Designing a nanobody against an iron hydrogenase domain protein

The target is an Enterocloster protein containing an iron hydrogenase large subunit C-terminal domain, and the sequence may cover just one domain. The site is a surface of helices and adjoining loops, with hydrophobic side chains set among charged ones. All structures and binding changes here are a computational model's predictions, not observations.

Target sequence: MKYIWINPVAENMYTREALGCFLKKHGLIQVRCNKDWGVVVKEKYKAQVGAGPDTVADMRCPVAGRMAADYLYRQGEHGSGEPIRGKQGPSLVIPDIEPILIHCAREISGRRDLCDGQKLITTPCQALADAGNALKLKDTRFLTWNGLLQELGDTVEGTCAEYSVQAGVKTCLKSSPIPPGFFENLGIDTVSLTGEENIREYFEGKSWKQVRLVEMLCCHMGCHNGDGVTTDEKKV

Starting nanobody: QVQLVETGGGLVQPGGSLRLSCTASGFFVEYSFMTWYRQAPGKQRELVAVILSDGKTTNYTDSVRGRFTISRDNTKNMVYLQMNSLKPEDTAVYYCNVNRGSSWGQGTQVTVSS

Structure prediction before any mutation:
């Protein structure tokens, strides 16, 4: 048995019929989580914001998370029991909150009804796939959606027409960007950053704002590096 | 949650050596900086050494610089503290930590005594 959990962006690029035919052709059984991990992760961030005064870093992107960790280290490189702040910039806390996809993967990997087969978890980028595989979850493998298509030597015919370009007027993503905005409507004073250079400029104090949460996605205009999503590179 | 297990402590004479190990598990450990702290009886927990995710960028509190070496092996999720030229004032429970976070292990006792 081969079970597959498909990241939402990839799932939403195609009509249900086209994706269903593709999965059946390759002997893949699509599975979904029983729990709404998106709600759980949002509540964990709300709790973290309420636990103290420091700006909470969004850790959903592993690469952006490393940038936040490096910043926190540089803020307090002298030894006194607690780091000493030496630079202008946000006071930061790095929460121990795994991405939604990892919560999903842990449920899928641990389900008794799926114990008779291999589980495939598709990711929106290679960094997330590598980080997931490093967990060594039982009978579970992470790969990008594009990586799956390459392994199978195939494509899915039937792109969903309702899947629109997002990320503003300067970028034309042709199928399914993952835009910032996960934390909207939580009542939390938030800044949203996409792109490594924008994240770096924020931490270096060049675009810093005092907020309660910093949303960070390393790829420009959101998470799109592994799903087969294309960008209008001339606009970004 | 990050889980941390410290080992390698023990009783040694002044001038001796010990190598502490920390097993750290969690999704972000590979992307995180790792820190050794120590806490002597009746004192506040203090920073000892730090290593970034690159495994190369390190820093130390002044009292251990030149005597202690922090290292890590991301393939094994291990962080090490090589302690040489040990002194009685190094006596403490030693803890590792990820990203200055709130998760702690039980620590490992180091006792330097004649």
């Amino acid at each position: 048995m081969k079970y597959i959990w498909i990241n939402p962006v990839a799932e939403n690029m195609y009509t249900r019929e086209a994706l269903g035919c593709f999965l059946k052709k390759h002997g893949l059984i699509q599975v979904r989580c029983n729990k709404d991990w998106g709600v759980v992760v949002k509540e964990k961030y709300k709790a973290q914001v309420g636990a103290g005064p420091d700006t909470v870093a969004d850790m959903r992107c592993p690469v952006a998370g490393r940038m936040a960790a490096d910043y926190l280290y540089r803020q307090g490189e002298h030894g006194s029991g607690e780091p000493i702040r030496g630079k202008q910039g946000p006071s930061l806390v790095i929460p121990d909150i795994e991405p939604i996809l990892i919560h999903c993967a842990r449920e899928i990997s641990g389900r008794r009804d799926l114990c008779d087969g291999q589980k495939l978890i598709t990711t929106p980028c290679q960094a997330l796939a590598d980080a997931g595989n490093a967990l060594k979850l039982k009978d579970t493998r992470f790969l990008t959606w594009n990586g799956l298509l390459q392994e199978l030597g195939d494509t899915v015919e039937g792109t969903c027409a309702e899947y629109s370009v997002q990320a503003g007027v300067k970028t034309c993503l042709k199928s399914s960007p993952i835009p910032p905005g996960f934390f909207e409507n939580l009542g939390i004073d938030t800044v949203s950053l996409t792109g490594e250079e924008n994240i770096r400029e924020y931490f270096e104090g060049k675009s810093w704002k005092q907020v309660r949460l910093v949303e960070m996605l390393c790829c420009h205009m959101g998470c799109h590096n592994g799903d087969g999503v294309t960008t209008d590179e001339k606009k970004v | 949650q990050v889980q941390l297990v410290e080992t390698g402590g023990g009783l040694v004479q002044p001038g001796g050596s010990l190598r502490l190990s920390c097993t750290a598990s969690g999704f972000f450990v590979e992307y995180s900086f790792m820190t050794w702290y120590r806490q002597a009886p009746g004192k506040q927990r203090e920073l000892v050494a730090v290593i970034l995710s690159d495994g190369k960028t390190t820093n130390y509190t002044d009292s251990v610089r030149g005597r202690f070496t922090i290292s890590r092996d991301n393939t094994k999720n291990m962080v090490y503290l090589q302690m040489n030229s040990l002194k009685p004032e190094d006596t403490a429970v030693y803890y590792c930590n990820v990203n200055r976070g709130s998760s702690w292990g039980q620590g490992t006792q180091v006792t330097v005594s004649s």

Numbering runs sequentially along each chain, not by an antibody scheme. At the start, the binder's first binding loop, CDR1, sets F27 among the target's P62, P99, I102 and L135, Y31 against P62 and R66, and F33 against A69, L72 and Y73. CDR2 also meets Y73, while CDR3 reaches L72 and I94. This design is the current lead until a mutant outperforms it.

Following F27W and E30L in CDR1, the binder is predicted to bind more strongly. W27 keeps most of the phenylalanine's neighbors, trading the target's L128 for M59. E30 only grazed the target's A134, whereas L30 rests against D130. A larger ring and one less acid near D130 could both help. The pose also shifts, leaving the binder's R100 and Y37 by the target's E82. This mutant becomes the current lead.

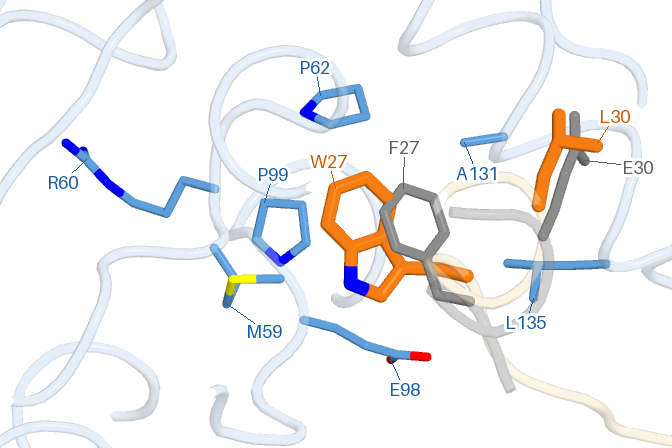
F27W and E30L near target M59, P62, P99 and L135, with old side chains gray, new ones orange and target residues blue. Here and below, any dashes link polar atoms that lie close in one sampled model; a bond that most other predictions lack is treated as absent in the text.

Next come L30H in CDR1 and R100L in CDR3, and predicted binding worsens sharply. H30 contacts the target's A134 instead of D130. R100 lay along the target's G81, E82 and P83, hydrogen bonding to the G81 backbone, but L100 reaches only L72. The binder's Y37 also loses E82. Giving up these polar contacts for so little may be costly, though the histidine could share the blame.

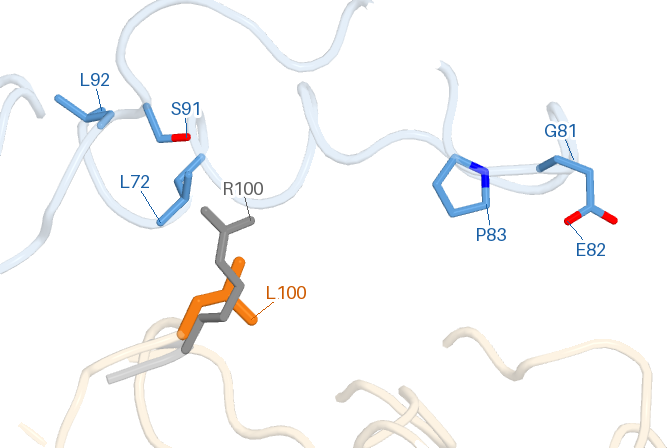
R100L with target L72, G81, E82 and P83.

The W27E and F28D mutant's predicted affinity falls steeply. The model cannot place it reliably, so there are no new contacts to read. In the current lead, these CDR1 rings cover the target's M59, P62, P99 and I102. Two acids are probably poor substitutes on such a nonpolar surface, especially with the target's E98 alongside.

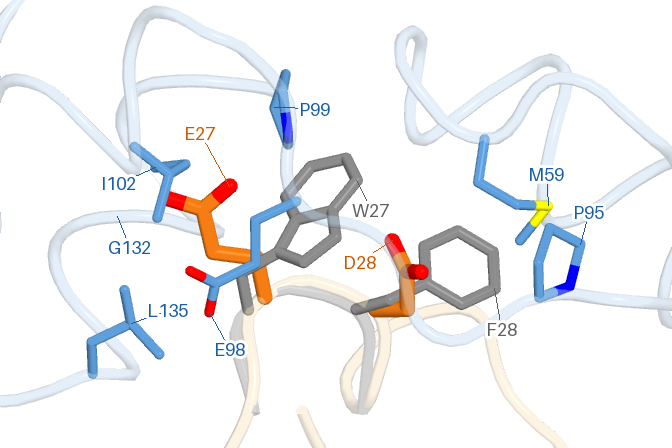
W27E and F28D laid onto the earlier design's pose, near target M59, E98, P99 and I102.

With F33D, L52V and R100L, one edit in each CDR, the binder is expected to bind much more weakly. Again the pose is uncertain. The binder's F33 and L52 both lay against the target's Y73, and R100 held the loop around E82. Shrinking all three, and putting an acid near the target's D70, plausibly removes too much support.

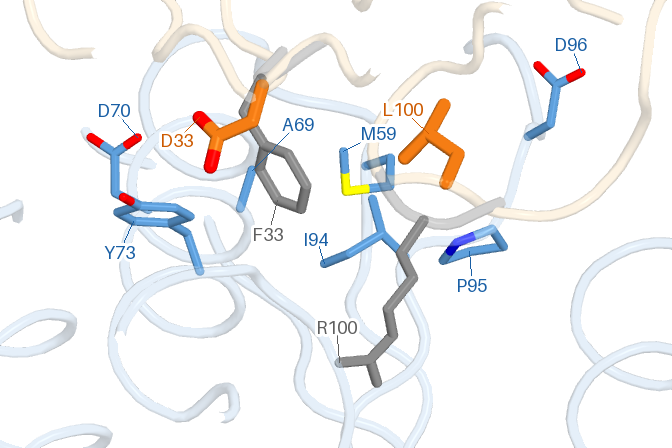
F33D and R100L laid onto the earlier design's pose, near target A69, D70 and Y73.

For W27F and L30I in CDR1 with G101S in CDR3, computed binding worsens. F27 regains the target's L128 but loses M59, and the binder's F28 slips off P62 and G65. I30 adds the target's A131 and A134 to D130, while position 101 stays out of steady contact. The result is consistent with a preference for tryptophan at 27, without isolating it.

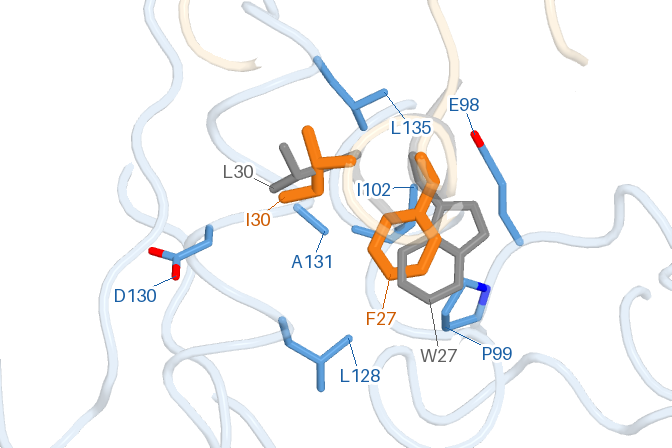
W27F and L30I near target P99, I102, L128, D130 and A131.

The mutant carrying Y31S in CDR1 and N99I in CDR3 has far lower predicted affinity. Y31 lay against the target's P62, R66 and A127 and hydrogen bonded to the A127 backbone, whereas serine only brushes P62, R66 and A69. Position 99 leaves the target's I94 for A69, L72 and E77. The binder shifts, its V2 losing the target's D96 and its W27 losing M59, so the tyrosine may help hold the whole pose.

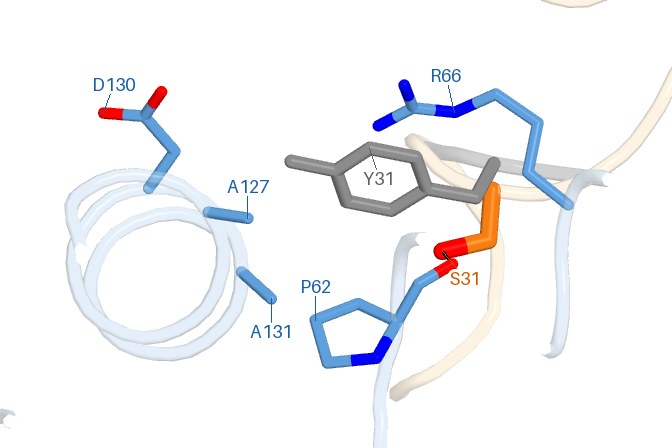
Y31S with target P62, R66 and A127.

After Y31Q and F33N in CDR1, modelled binding is much weaker, and no dependable pose emerges. Amides can hydrogen bond, but they probably cannot replace the broad ring surfaces that met the target's P62 and R66 at one position and A69, L72 and Y73 at the other.

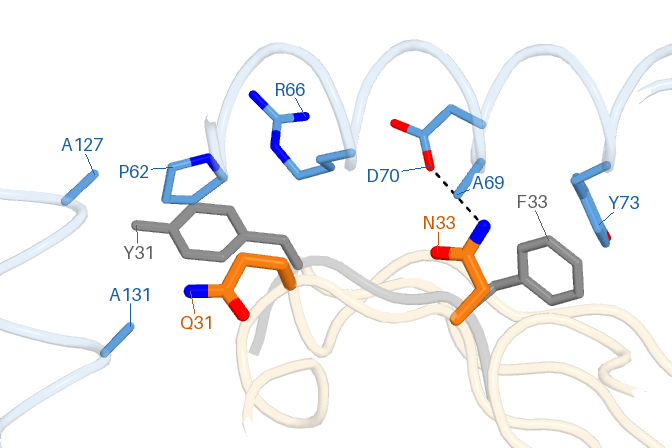
Y31Q and F33N near target P62, R66, A69 and Y73.

When the edits are Y31N and F33I, predicted binding again worsens greatly, with the binder's placement unresolved. Isoleucine keeps position 33 hydrophobic, which ought to suit the target's A69, yet that is not enough alongside asparagine at 31. Suspicion falls on the missing tyrosine.

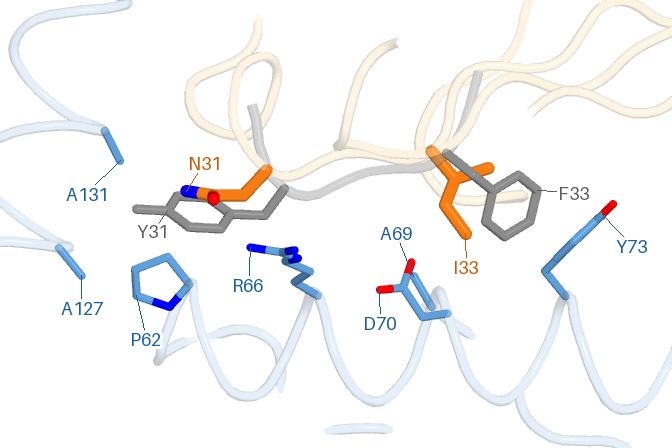
Y31N and F33I near target R66, A69, Y73 and A127.

The Y31T and F33T mutant's computed affinity also drops steeply, and its pose is unreliable. Threonine retains a hydroxyl, but is presumably too short to span the target's P62, R66 and A127 as Y31 does. The ring against the target's Y73 is gone too. The current lead still carries only F27W and E30L.

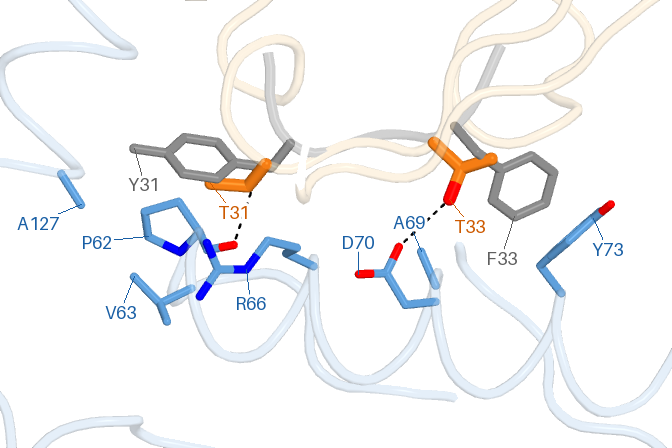
Y31T and F33T near target P62, R66, Y73 and A127.

Following F33V in CDR1 and R100F in CDR3, the binder is predicted to bind more strongly. V33 keeps only the target's A69, while F100 leaves the E82 loop and takes over L72 and Y73, the residues F33 used to cover. The binder's N59 now meets Y73 too. The edits look complementary, with valine making room for a ring supplied by another loop. Evidently neither F33 nor the arginine's hydrogen bond is indispensable. This mutant becomes the current lead.

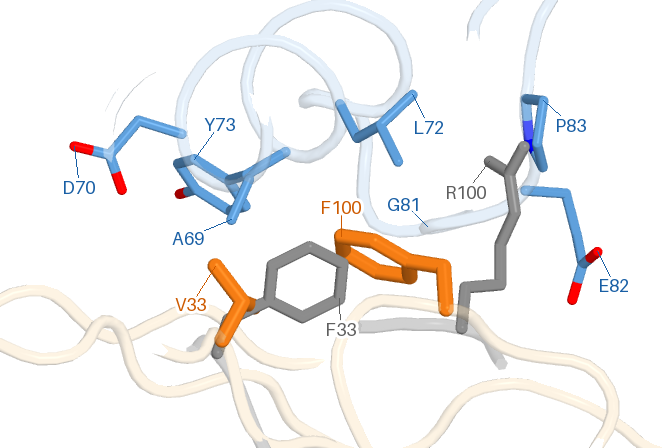
F33V and R100F with target A69, L72, Y73 and E82.

For W27Y, S53N and F100L, spread over the three CDRs, predicted binding worsens sharply. Y27 keeps the target's E98, P99, I102 and A131 but loses M59, P62, L128 and L135, perhaps because its hydroxyl fits poorly among them. L100 holds the target's L72 but no longer Y73. N53, like the serine, just skims the target's R66. Either of the first two losses could explain the decline.

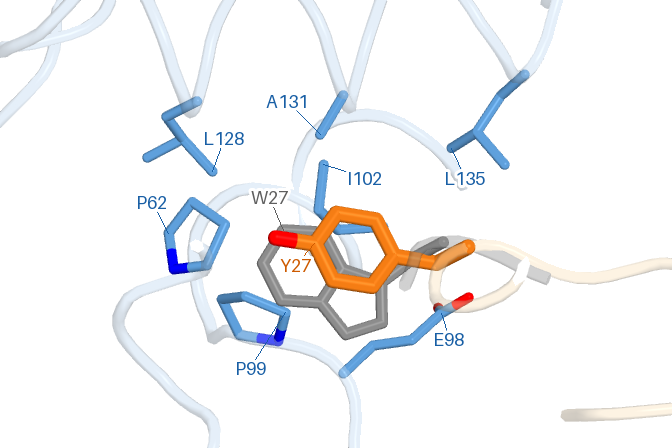
W27Y with target P62, P99, I102, L128 and L135.

The mutant with G26Y in CDR1 and K56R in CDR2 roughly maintains its predicted affinity. G26 grazed the target's L135, and tyrosine adds only glancing contact with I94, P95 and D96. Neither lysine nor arginine at 56 steadily meets the target. Both positions seem peripheral, and the current lead stays.

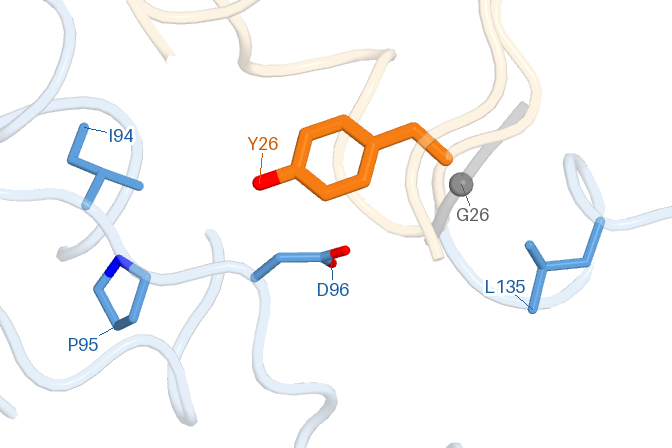
G26Y with target I94, P95, D96 and L135.

With F28M in CDR1 and T58S in CDR2, the binder is expected to bind about as strongly as before. Methionine covers the same target residues as phenylalanine, M59, P62 and G65, so a ring seems unnecessary here. Position 58 remains at the fringe of the target's Y73. Neither edit is kept.

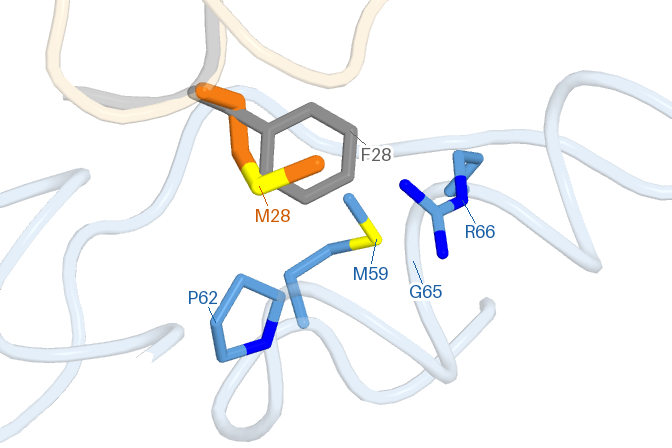
F28M with target M59, P62 and G65.

For G26Y, F28G and V29I, all in CDR1, predicted binding improves. Y26 lightly touches the target's M59, D96 and L135. G28 gives up the phenylalanine's contacts, position 29 has no steady contact before or after, and the binder's Y31 loses the target's A131. The contacts do not explain the gain, though glycine might let the loop settle more comfortably. These edits are kept.

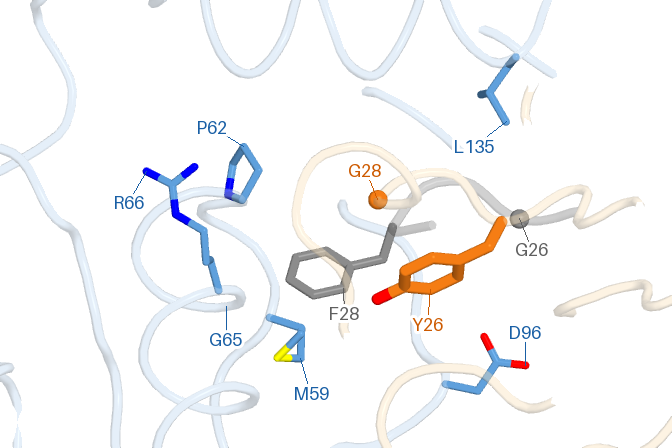
G26Y and F28G near target M59, P62, D96 and L135.

That mutant is the best overall, carrying G26Y, F27W, F28G, V29I, E30L, F33V and R100F. Its predicted binding is far better than the starting design's, and the model is confident in its interface.

Final nanobody: QVQLVETGGGLVQPGGSLRLSCTASYWGILYSVMTWYRQAPGKQRELVAVILSDGKTTNYTDSVRGRFTISRDNTKNMVYLQMNSLKPEDTAVYYCNVNFGSSWGQGTQVTVSS

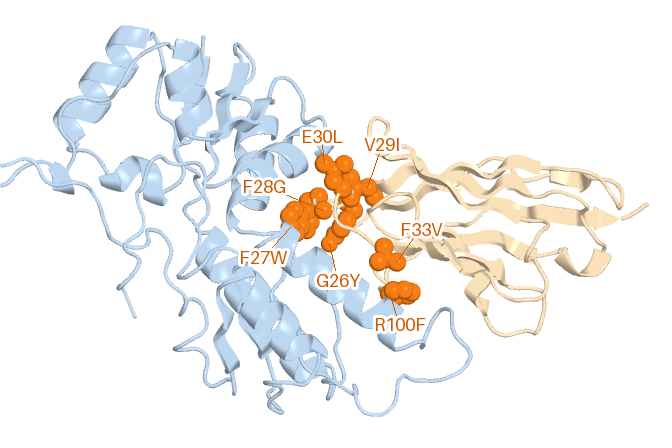
The final complex, target pale blue and binder pale orange, with side chains that differ from the start as orange spheres.

The predictions favor three aromatic anchors on the binder, although edits always came in groups, so each one's share is inferred. Position 27 suits tryptophan, set among the target's M59, P62, P99, I102 and L135. Position 31 suits tyrosine, across the target's P62, R66 and A127. The target's L72 and Y73 appear to want a ring, best supplied here by F100 with a small valine at 33. In support, the binder's L30 lies by the target's D130 and A134, its V50, L52 and N59 gather around Y73, and its V2 hydrogen bonds to D96.

Binder positions 26, 56 and 58 look tolerant, and 28 can do without a side chain. The predictions argue against acids at 27 and 28 together, polar residues at 33, smaller polar replacements for Y31, and leucine at 100, each of which appears only in mutants computed to bind far more weakly.